# Tuning a nanobody against an Hpt domain

A leucine on a target helix lies at the centre of this binding site, with glutamates and a phenylalanine nearby. The target is an Hpt domain-containing protein from Salipiger marinus, and the binder is a nanobody (VHH).

Target: MAIKKYPEDLSGAKSELYEQDHVTPDFALRDSVSRDIFDPEIFEELRELFGEDRTRLALEELSSCLQDSFPNVAPEDLDRDQIFRRAHFLVARAGLMGFTALRDTCVDLQHACAKGSPFGKEYSRTLETTTATRNAIASLL

Starting nanobody: DVQLVESGGGLVQPGGSLRLSCAASESLSRIRIMAWYRQGPGEQRELVAVINDRGDTDYADSVKGRFTISRDNAKNMVYLLMSNLRPEDTAVYYCNRSITAPWGQGTQVTVSS

The predicted pose of the binder on its target:
């Protein structure tokens, strides 16, 4: 069953970070992040496919997207279709980068939204996982 | 070394459809991420679509909604289904698993009336 596509304004961040982290990325930090949140083997395969610059941009774009995707408001004040589209958008990006907890919680959230069932439990889990994922991204940058 | 062979290109009219194939010389179960790239006349090679072994996909903004990447591990194939083709989709299309791996010959797609 094809999921209907919606326009997203998540066009990536325009500029890459140019700080002093030109020094080889410290991949030891990958091992300090919980495997529930981040799978470094998946991430490394993406990095080999994308190259360093595109990977850094993708991480920055994901973190920026997460900052605004899931407002901390009561579930009855949320637009179910918008939350579905945001969760759907994040499933693939999280999965490709190895953020497995975020991927899985977004899958659960989009399913609850699509079924029309209450989604407050899934939404609360998404808020927690978003915070954890943004922290993990910060440790990779 | 994995050999990747692109096929399925051709000449199509605007609005037409085409399915590209990427045949792998060894089992795709050991290649967890694959992508399609394209290079138009006088242009740099650009990422078009990516898929991993869990079925997660992403697309360049220019093809989103028109192109679909898929994989069939049993047949060792990755596909790019292109629909509603436009003249700016004219390019040589390549599949690859890493930007440092050797590129194949590619398959030419030409969209012209």

That leucine is target L49. Residues belong to the binder unless marked as the target's, and numbering is sequential along each chain, not by an antibody scheme. All structures, and all gains or losses in binding, are computed rather than measured.

## 1. A35S

A35, in CDR1, packs against target L49. What happens to predicted binding with A35S?

Result: It weakens. No reliable pose emerges. A polar hydroxyl probably sits poorly against the leucine.

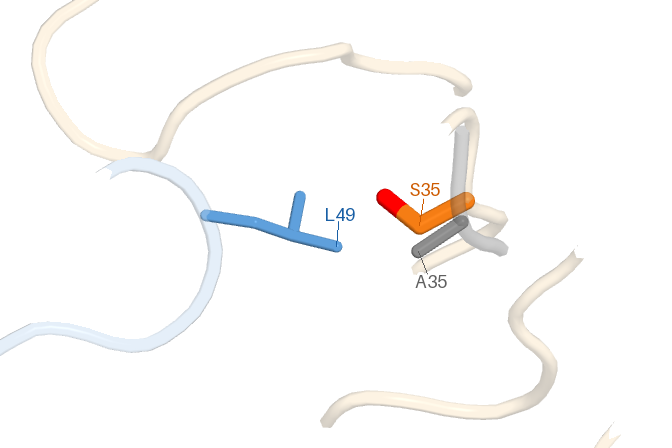
A35S beside target L49, with the old side chain gray, the new one orange and target residues blue. Each close-up shows one of several predicted models, with close polar atoms joined by dashes; the text counts only contacts that most of the models share.

## 2. I99T

I99, in CDR3, makes a backbone-to-backbone hydrogen bond with target E48. Is I99T predicted to outperform the starting design?

Result: No, it performs on par. Threonine still bonds to that backbone, which may explain why little changes.

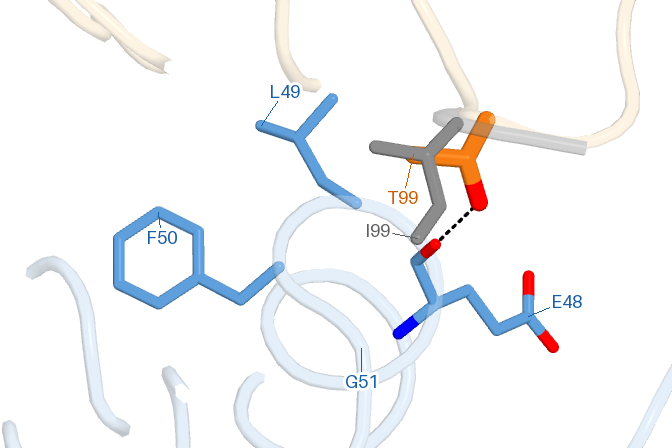
I99T near target E48, L49, F50 and G51.

## 3. N52Y

N52, in CDR2, rests on target L96. Is N52Y expected to engage the target more strongly?

Result: No, far less strongly. The mutant cannot be placed with confidence, perhaps because the ring needs more room than this spot offers.

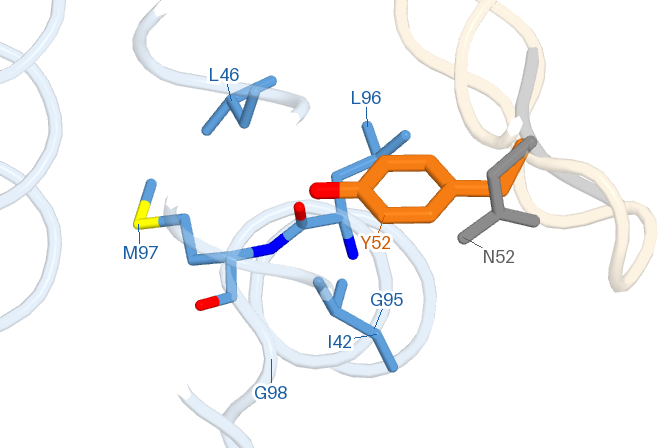
N52Y, overlaid on the earlier pose, near target I42, L46, G95 and L96.

## 4. R32S/D56M

R32 (CDR1) forms a salt bridge with target E45. D56 (CDR2) forms another with target R103 and packs on target A92, G95 and L96. Does R32S/D56M make a stronger predicted partner?

Result: No, a much weaker one, with no dependable pose. Removing both charge pairs is a plausible cause, though their shares cannot be separated.

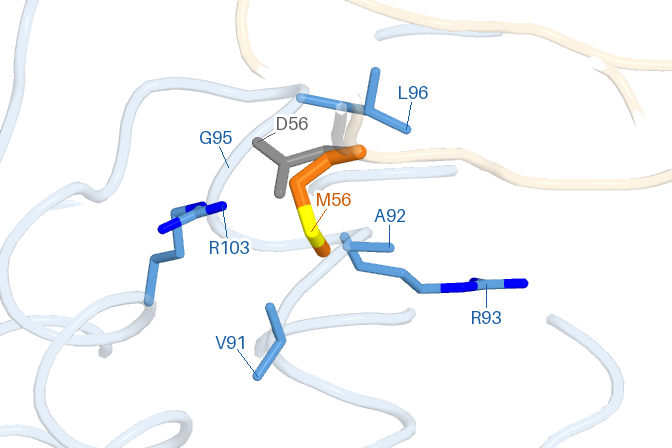
D56M, overlaid on the earlier pose, near target A92, G95, L96 and R103.

## 5. I33W

I33, in CDR1, lies against target E45, L46 and L49. Is I33W predicted to be the better binder?

Result: No, it is predicted far worse. Its pose is uncertain, and tryptophan is probably too bulky to fit against this helix.

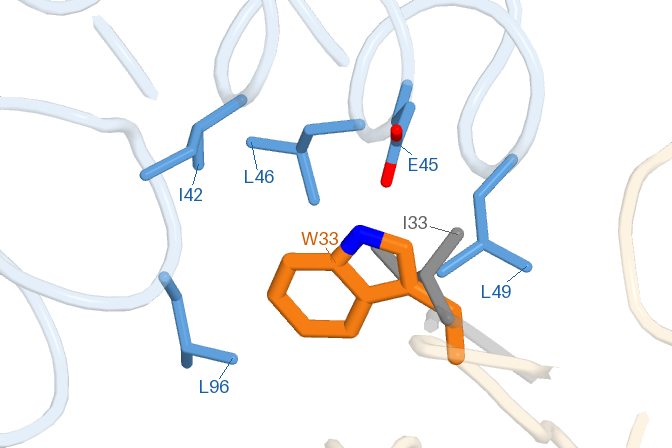
I33W among target I42, E45, L46, L49 and L96.

## 6. A35S/R97L

A35 packs on target L49, which R97 in CDR3 only grazes. How does predicted binding respond to A35S/R97L?

Result: It falls sharply, and no trustworthy pose is found. The drop exceeds that of A35S alone, suggesting that R97L adds harm despite the arginine's slight contact.

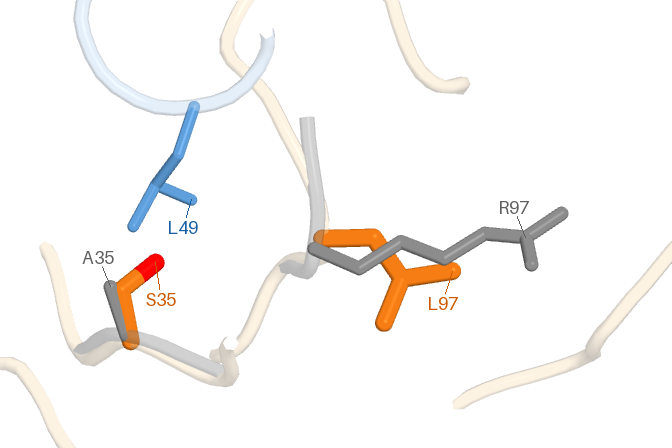
A35S/R97L, overlaid on the earlier pose, beside target L49.

## 7. R54P/D58V

In CDR2, R54 pairs with target D104 while lying against the like-charged target R103, and D58 pairs with target R93. Should R54P/D58V outperform the best design so far, still the starting one?

Result: No, predicted performance is level. P54 hardly reaches target R103, while V58 packs on target A92, R93 and L96. New packing and relief from repulsion may offset the lost salt bridges.

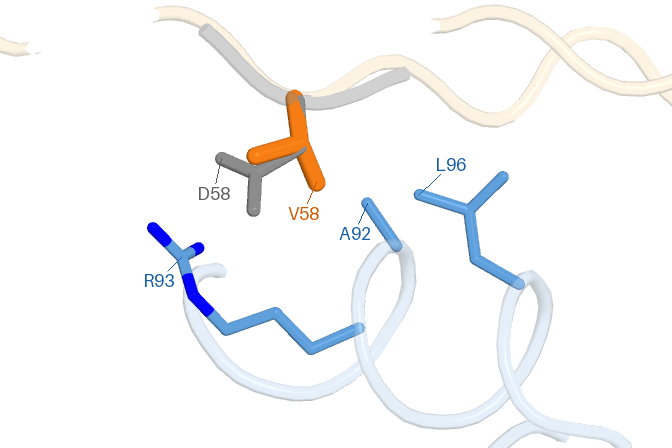
D58V beside target A92, R93 and L96.

## 8. N52E/T57S

N52 sits on target L96, and T57 in CDR2 brushes target A92 and L96. Will N52E/T57S strengthen modelled binding?

Result: No, it weakens greatly, leaving no convincing pose. A longer, charged side chain against the leucine may be responsible, but neither mutation is tested alone.

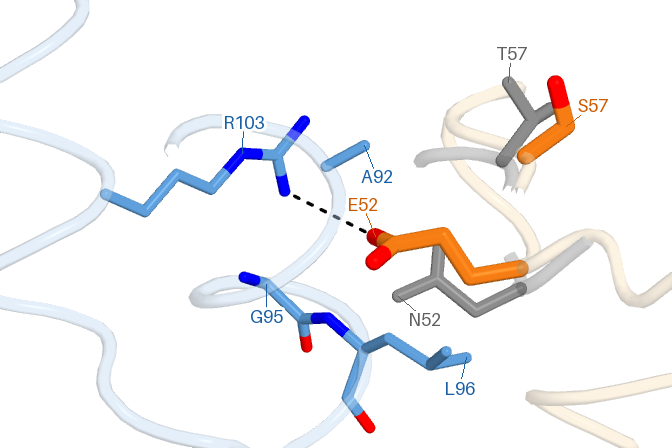
N52E/T57S near target A92, G95, L96 and R103.

## 9. I99K

I99 holds target E48 through its backbone. Does I99K give the target a stronger predicted partner?

Result: Yes, a stronger one, and I99K is carried forward. K99 keeps the backbone bond and adds packing on target L49 and F50, probably because its long hydrocarbon stem reaches farther. R32 moves its salt bridge from target E45 to target D39, and D58 loses its bridge to target R93.

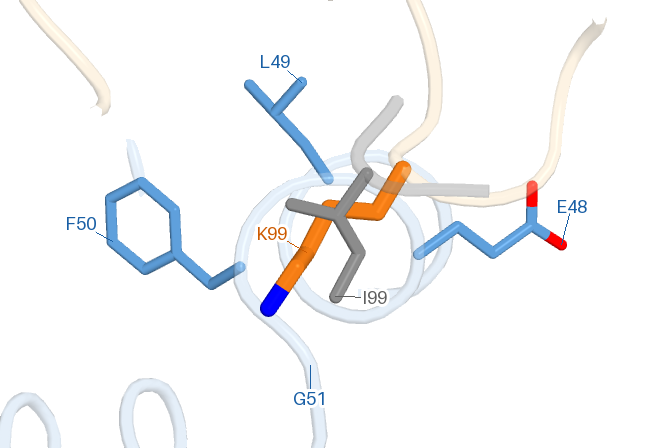
I99K near target E48, L49, F50 and G51.

## 10. N52M/D56E

N52 now bonds to the backbone of target G95 besides touching target L96. D56 contacts both, along with target A92 and R103. Is N52M/D56E the better binder in prediction?

Result: No, it is far worse. M52 stays on target L96 but loses the hydrogen bond. E56 keeps the bridge to target R103 but packs only on target A92. This region seems to suit short polar side chains, though either mutation could be the cause.

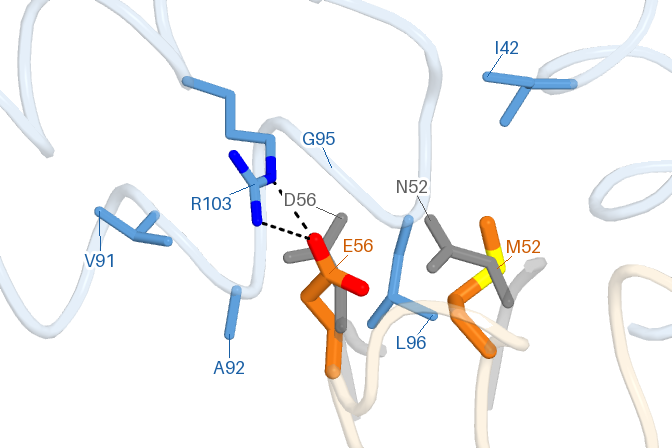
N52M/D56E near target A92, G95, L96 and R103.

## 11. R30F

R30, in CDR1, has only a glancing contact with target E45. What does R30F do to predicted binding?

Result: It gets weaker. The pose shifts and F30 finds no lasting contact. Losing a positive charge near an acidic surface may matter.

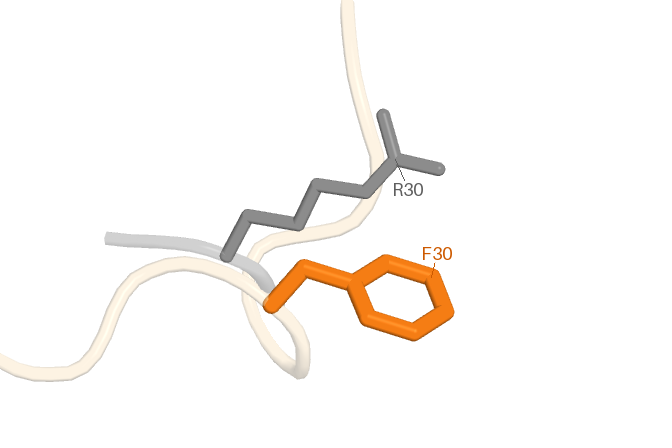
R30F, with no target residue close enough to draw.

## 12. I31L/R97Q

I31 (CDR1) skims target E45, and R97 skims target E45 and L49. Is I31L/R97Q predicted to outperform the best design so far?

Result: No, it underperforms. L31 has no steady contact, and Q97 just reaches target L49. The binder shifts, and R32 and I33 lose their backbone hydrogen bonds to target E45, a possible cause of the decline.

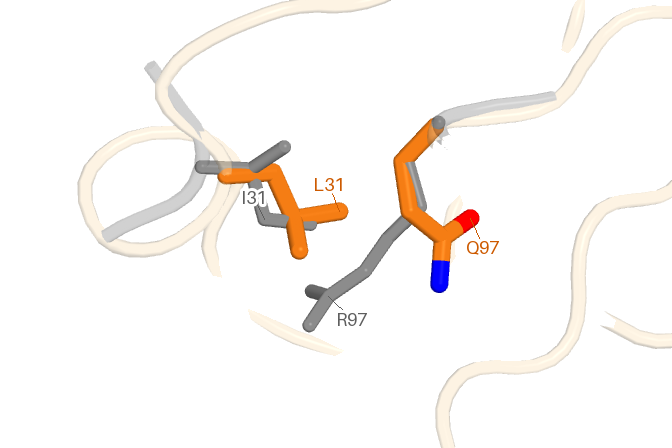
I31L/R97Q, with the old binder overlaid on the new pose and no target residue close enough to draw.

## 13. D53S/N96D

D53 (CDR2) lightly touches target I42, and N96 (CDR3) lightly touches target L49. Is D53S/N96D expected to engage the target more strongly?

Result: No, about as strongly. Both new residues remain marginal. The pose shifts, with R54 gaining packing on target I42 and R32 losing its bridge to target D39, among other changes that apparently balance.

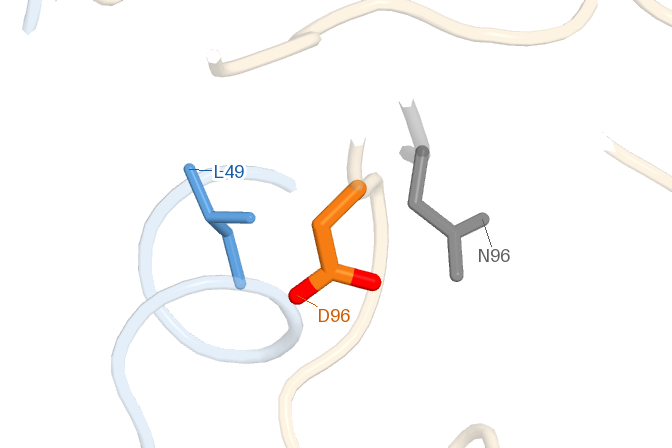
N96D beside target L49.

## 14. D58T

D58 now only grazes target R93 and L96. Does D58T yield a stronger predicted partner?

Result: No, a weaker one, although T58 packs on target L96. The negative charge may help near target R93 even without a salt bridge. Valine was tolerated here, but alongside R54P and before I99K.

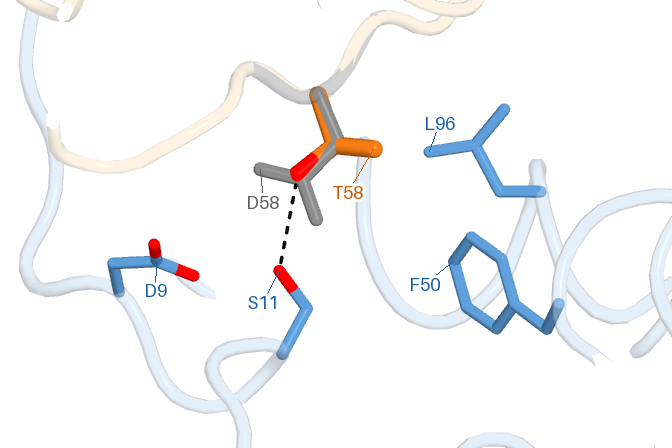
D58T, with the old binder overlaid on the new pose, near target D9, S11, F50 and L96.

## 15. T57A

T57 makes faint contact with target A92 and L96. Is T57A predicted to bind better?

Result: Yes, predicted better, so it joins I99K in the best design so far. A57 is just as peripheral, and D56 stops packing on target L96. The contacts do not explain the gain.

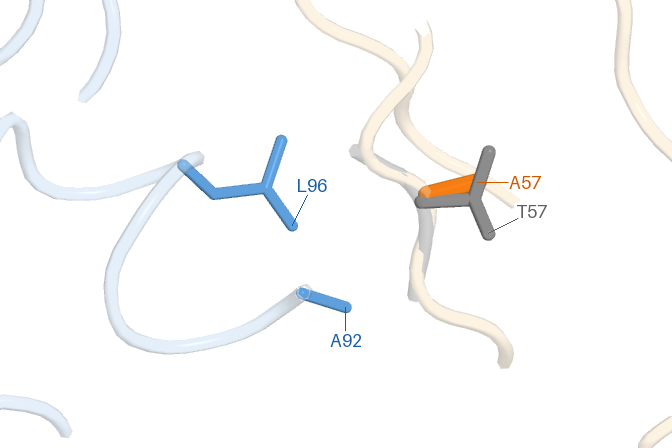
T57A, with the old binder overlaid on the new pose, near target A92 and L96.

## 16. A57G

A57 sits at the fringe of target A92 and L96. What happens to predicted binding with A57G?

Result: It is roughly unchanged, and alanine stays. Glycine keeps the same faint contacts, so the methyl group appears to contribute little.

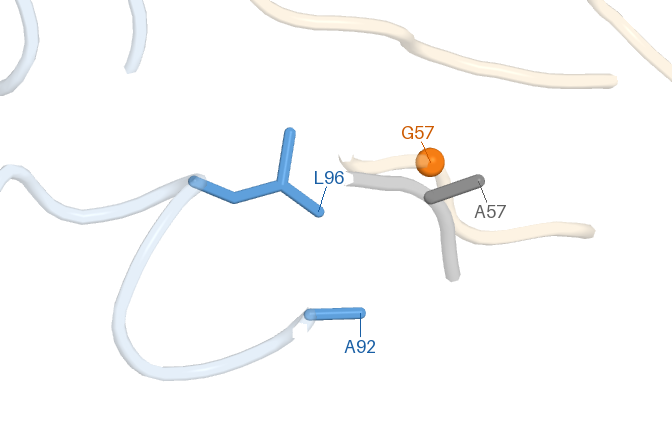
A57G near target A92 and L96.

## 17. D53L

D53 just reaches target I42. Does D53L outperform the best design so far in prediction?

Result: No, it falls far short. L53 makes no stable contact, even with an isoleucine nearby. Since serine was tolerated alongside N96D, the loop may need a small polar residue to hold its shape.

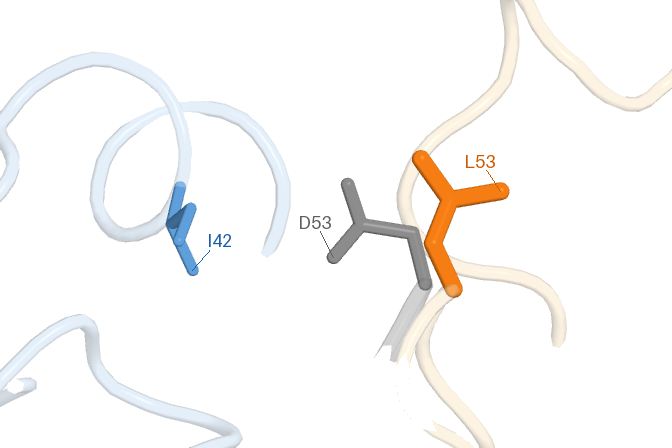
D53L near target I42.

## 18. I33N/S98A

I33 packs on target E45, L46 and L49 and makes a backbone hydrogen bond to target E45. S98 (CDR3) rests on target E48. Will I33N/S98A strengthen modelled binding?

Result: Yes, and both mutations are kept. N33 packs only on target L49, while A98 stays on target E48. As the pose shifts, R32 trades bridges to target D39 and E41 for one to target E45, V50 gains target F50, and D56 regains target L96. This reseating may explain the gain, which cannot be credited to either mutation alone.

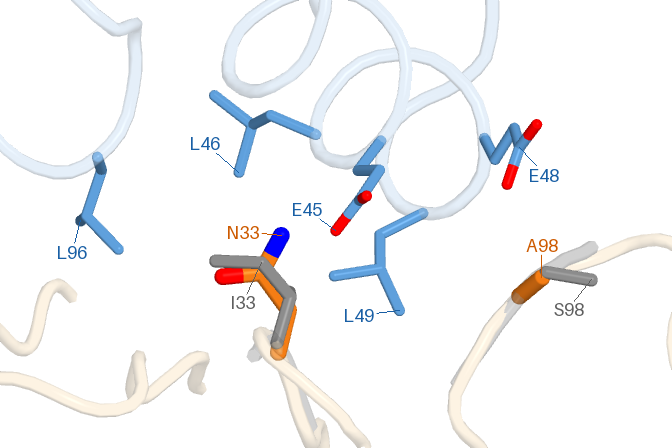
I33N/S98A, with the old binder overlaid on the new pose, near target E45, L46, E48, L49 and L96.

## The best design

The overall best carries I33N/T57A/S98A/I99K. It is predicted to bind far better than the starting design, with a confidently modelled interface.

Final nanobody: DVQLVESGGGLVQPGGSLRLSCAASESLSRIRNMAWYRQGPGEQRELVAVINDRGDADYADSVKGRFTISRDNAKNMVYLLMSNLRPEDTAVYYCNRAKTAPWGQGTQVTVSS

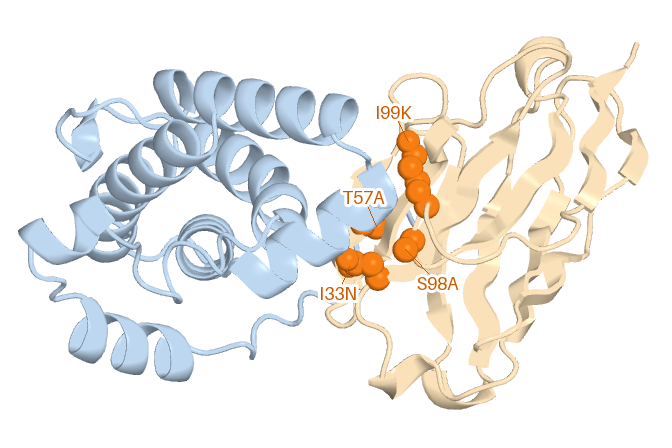
The final complex, with the target pale blue, the binder pale orange and mutated side chains as orange spheres.

## What this target wants

The predictions favor covering target L49, F50 and L96 without crowding them. N33, Y37 and K99 meet target L49, while L47 and V50 supply hydrophobic packing on target F50. Y37 and K99 also hydrogen-bond to the target backbone. Position 99 does best with long lysine, position 57 with alanine or glycine, and position 52 with its short asparagine against target L96.

Around this core, the favored design pairs opposite charges: R32 with target E45, R54 with target D104, D56 with target R103 and D58 with target R93. The R54 and D58 pairs appear replaceable when lost together with valine packing at 58.

The predictions disfavor large rings at 33 and 52, serine at 35, leucine at 53, phenylalanine in place of R30 and threonine in place of D58. Both mutants that replace R97 also fare worse, so even a residue with little target contact can be costly to change.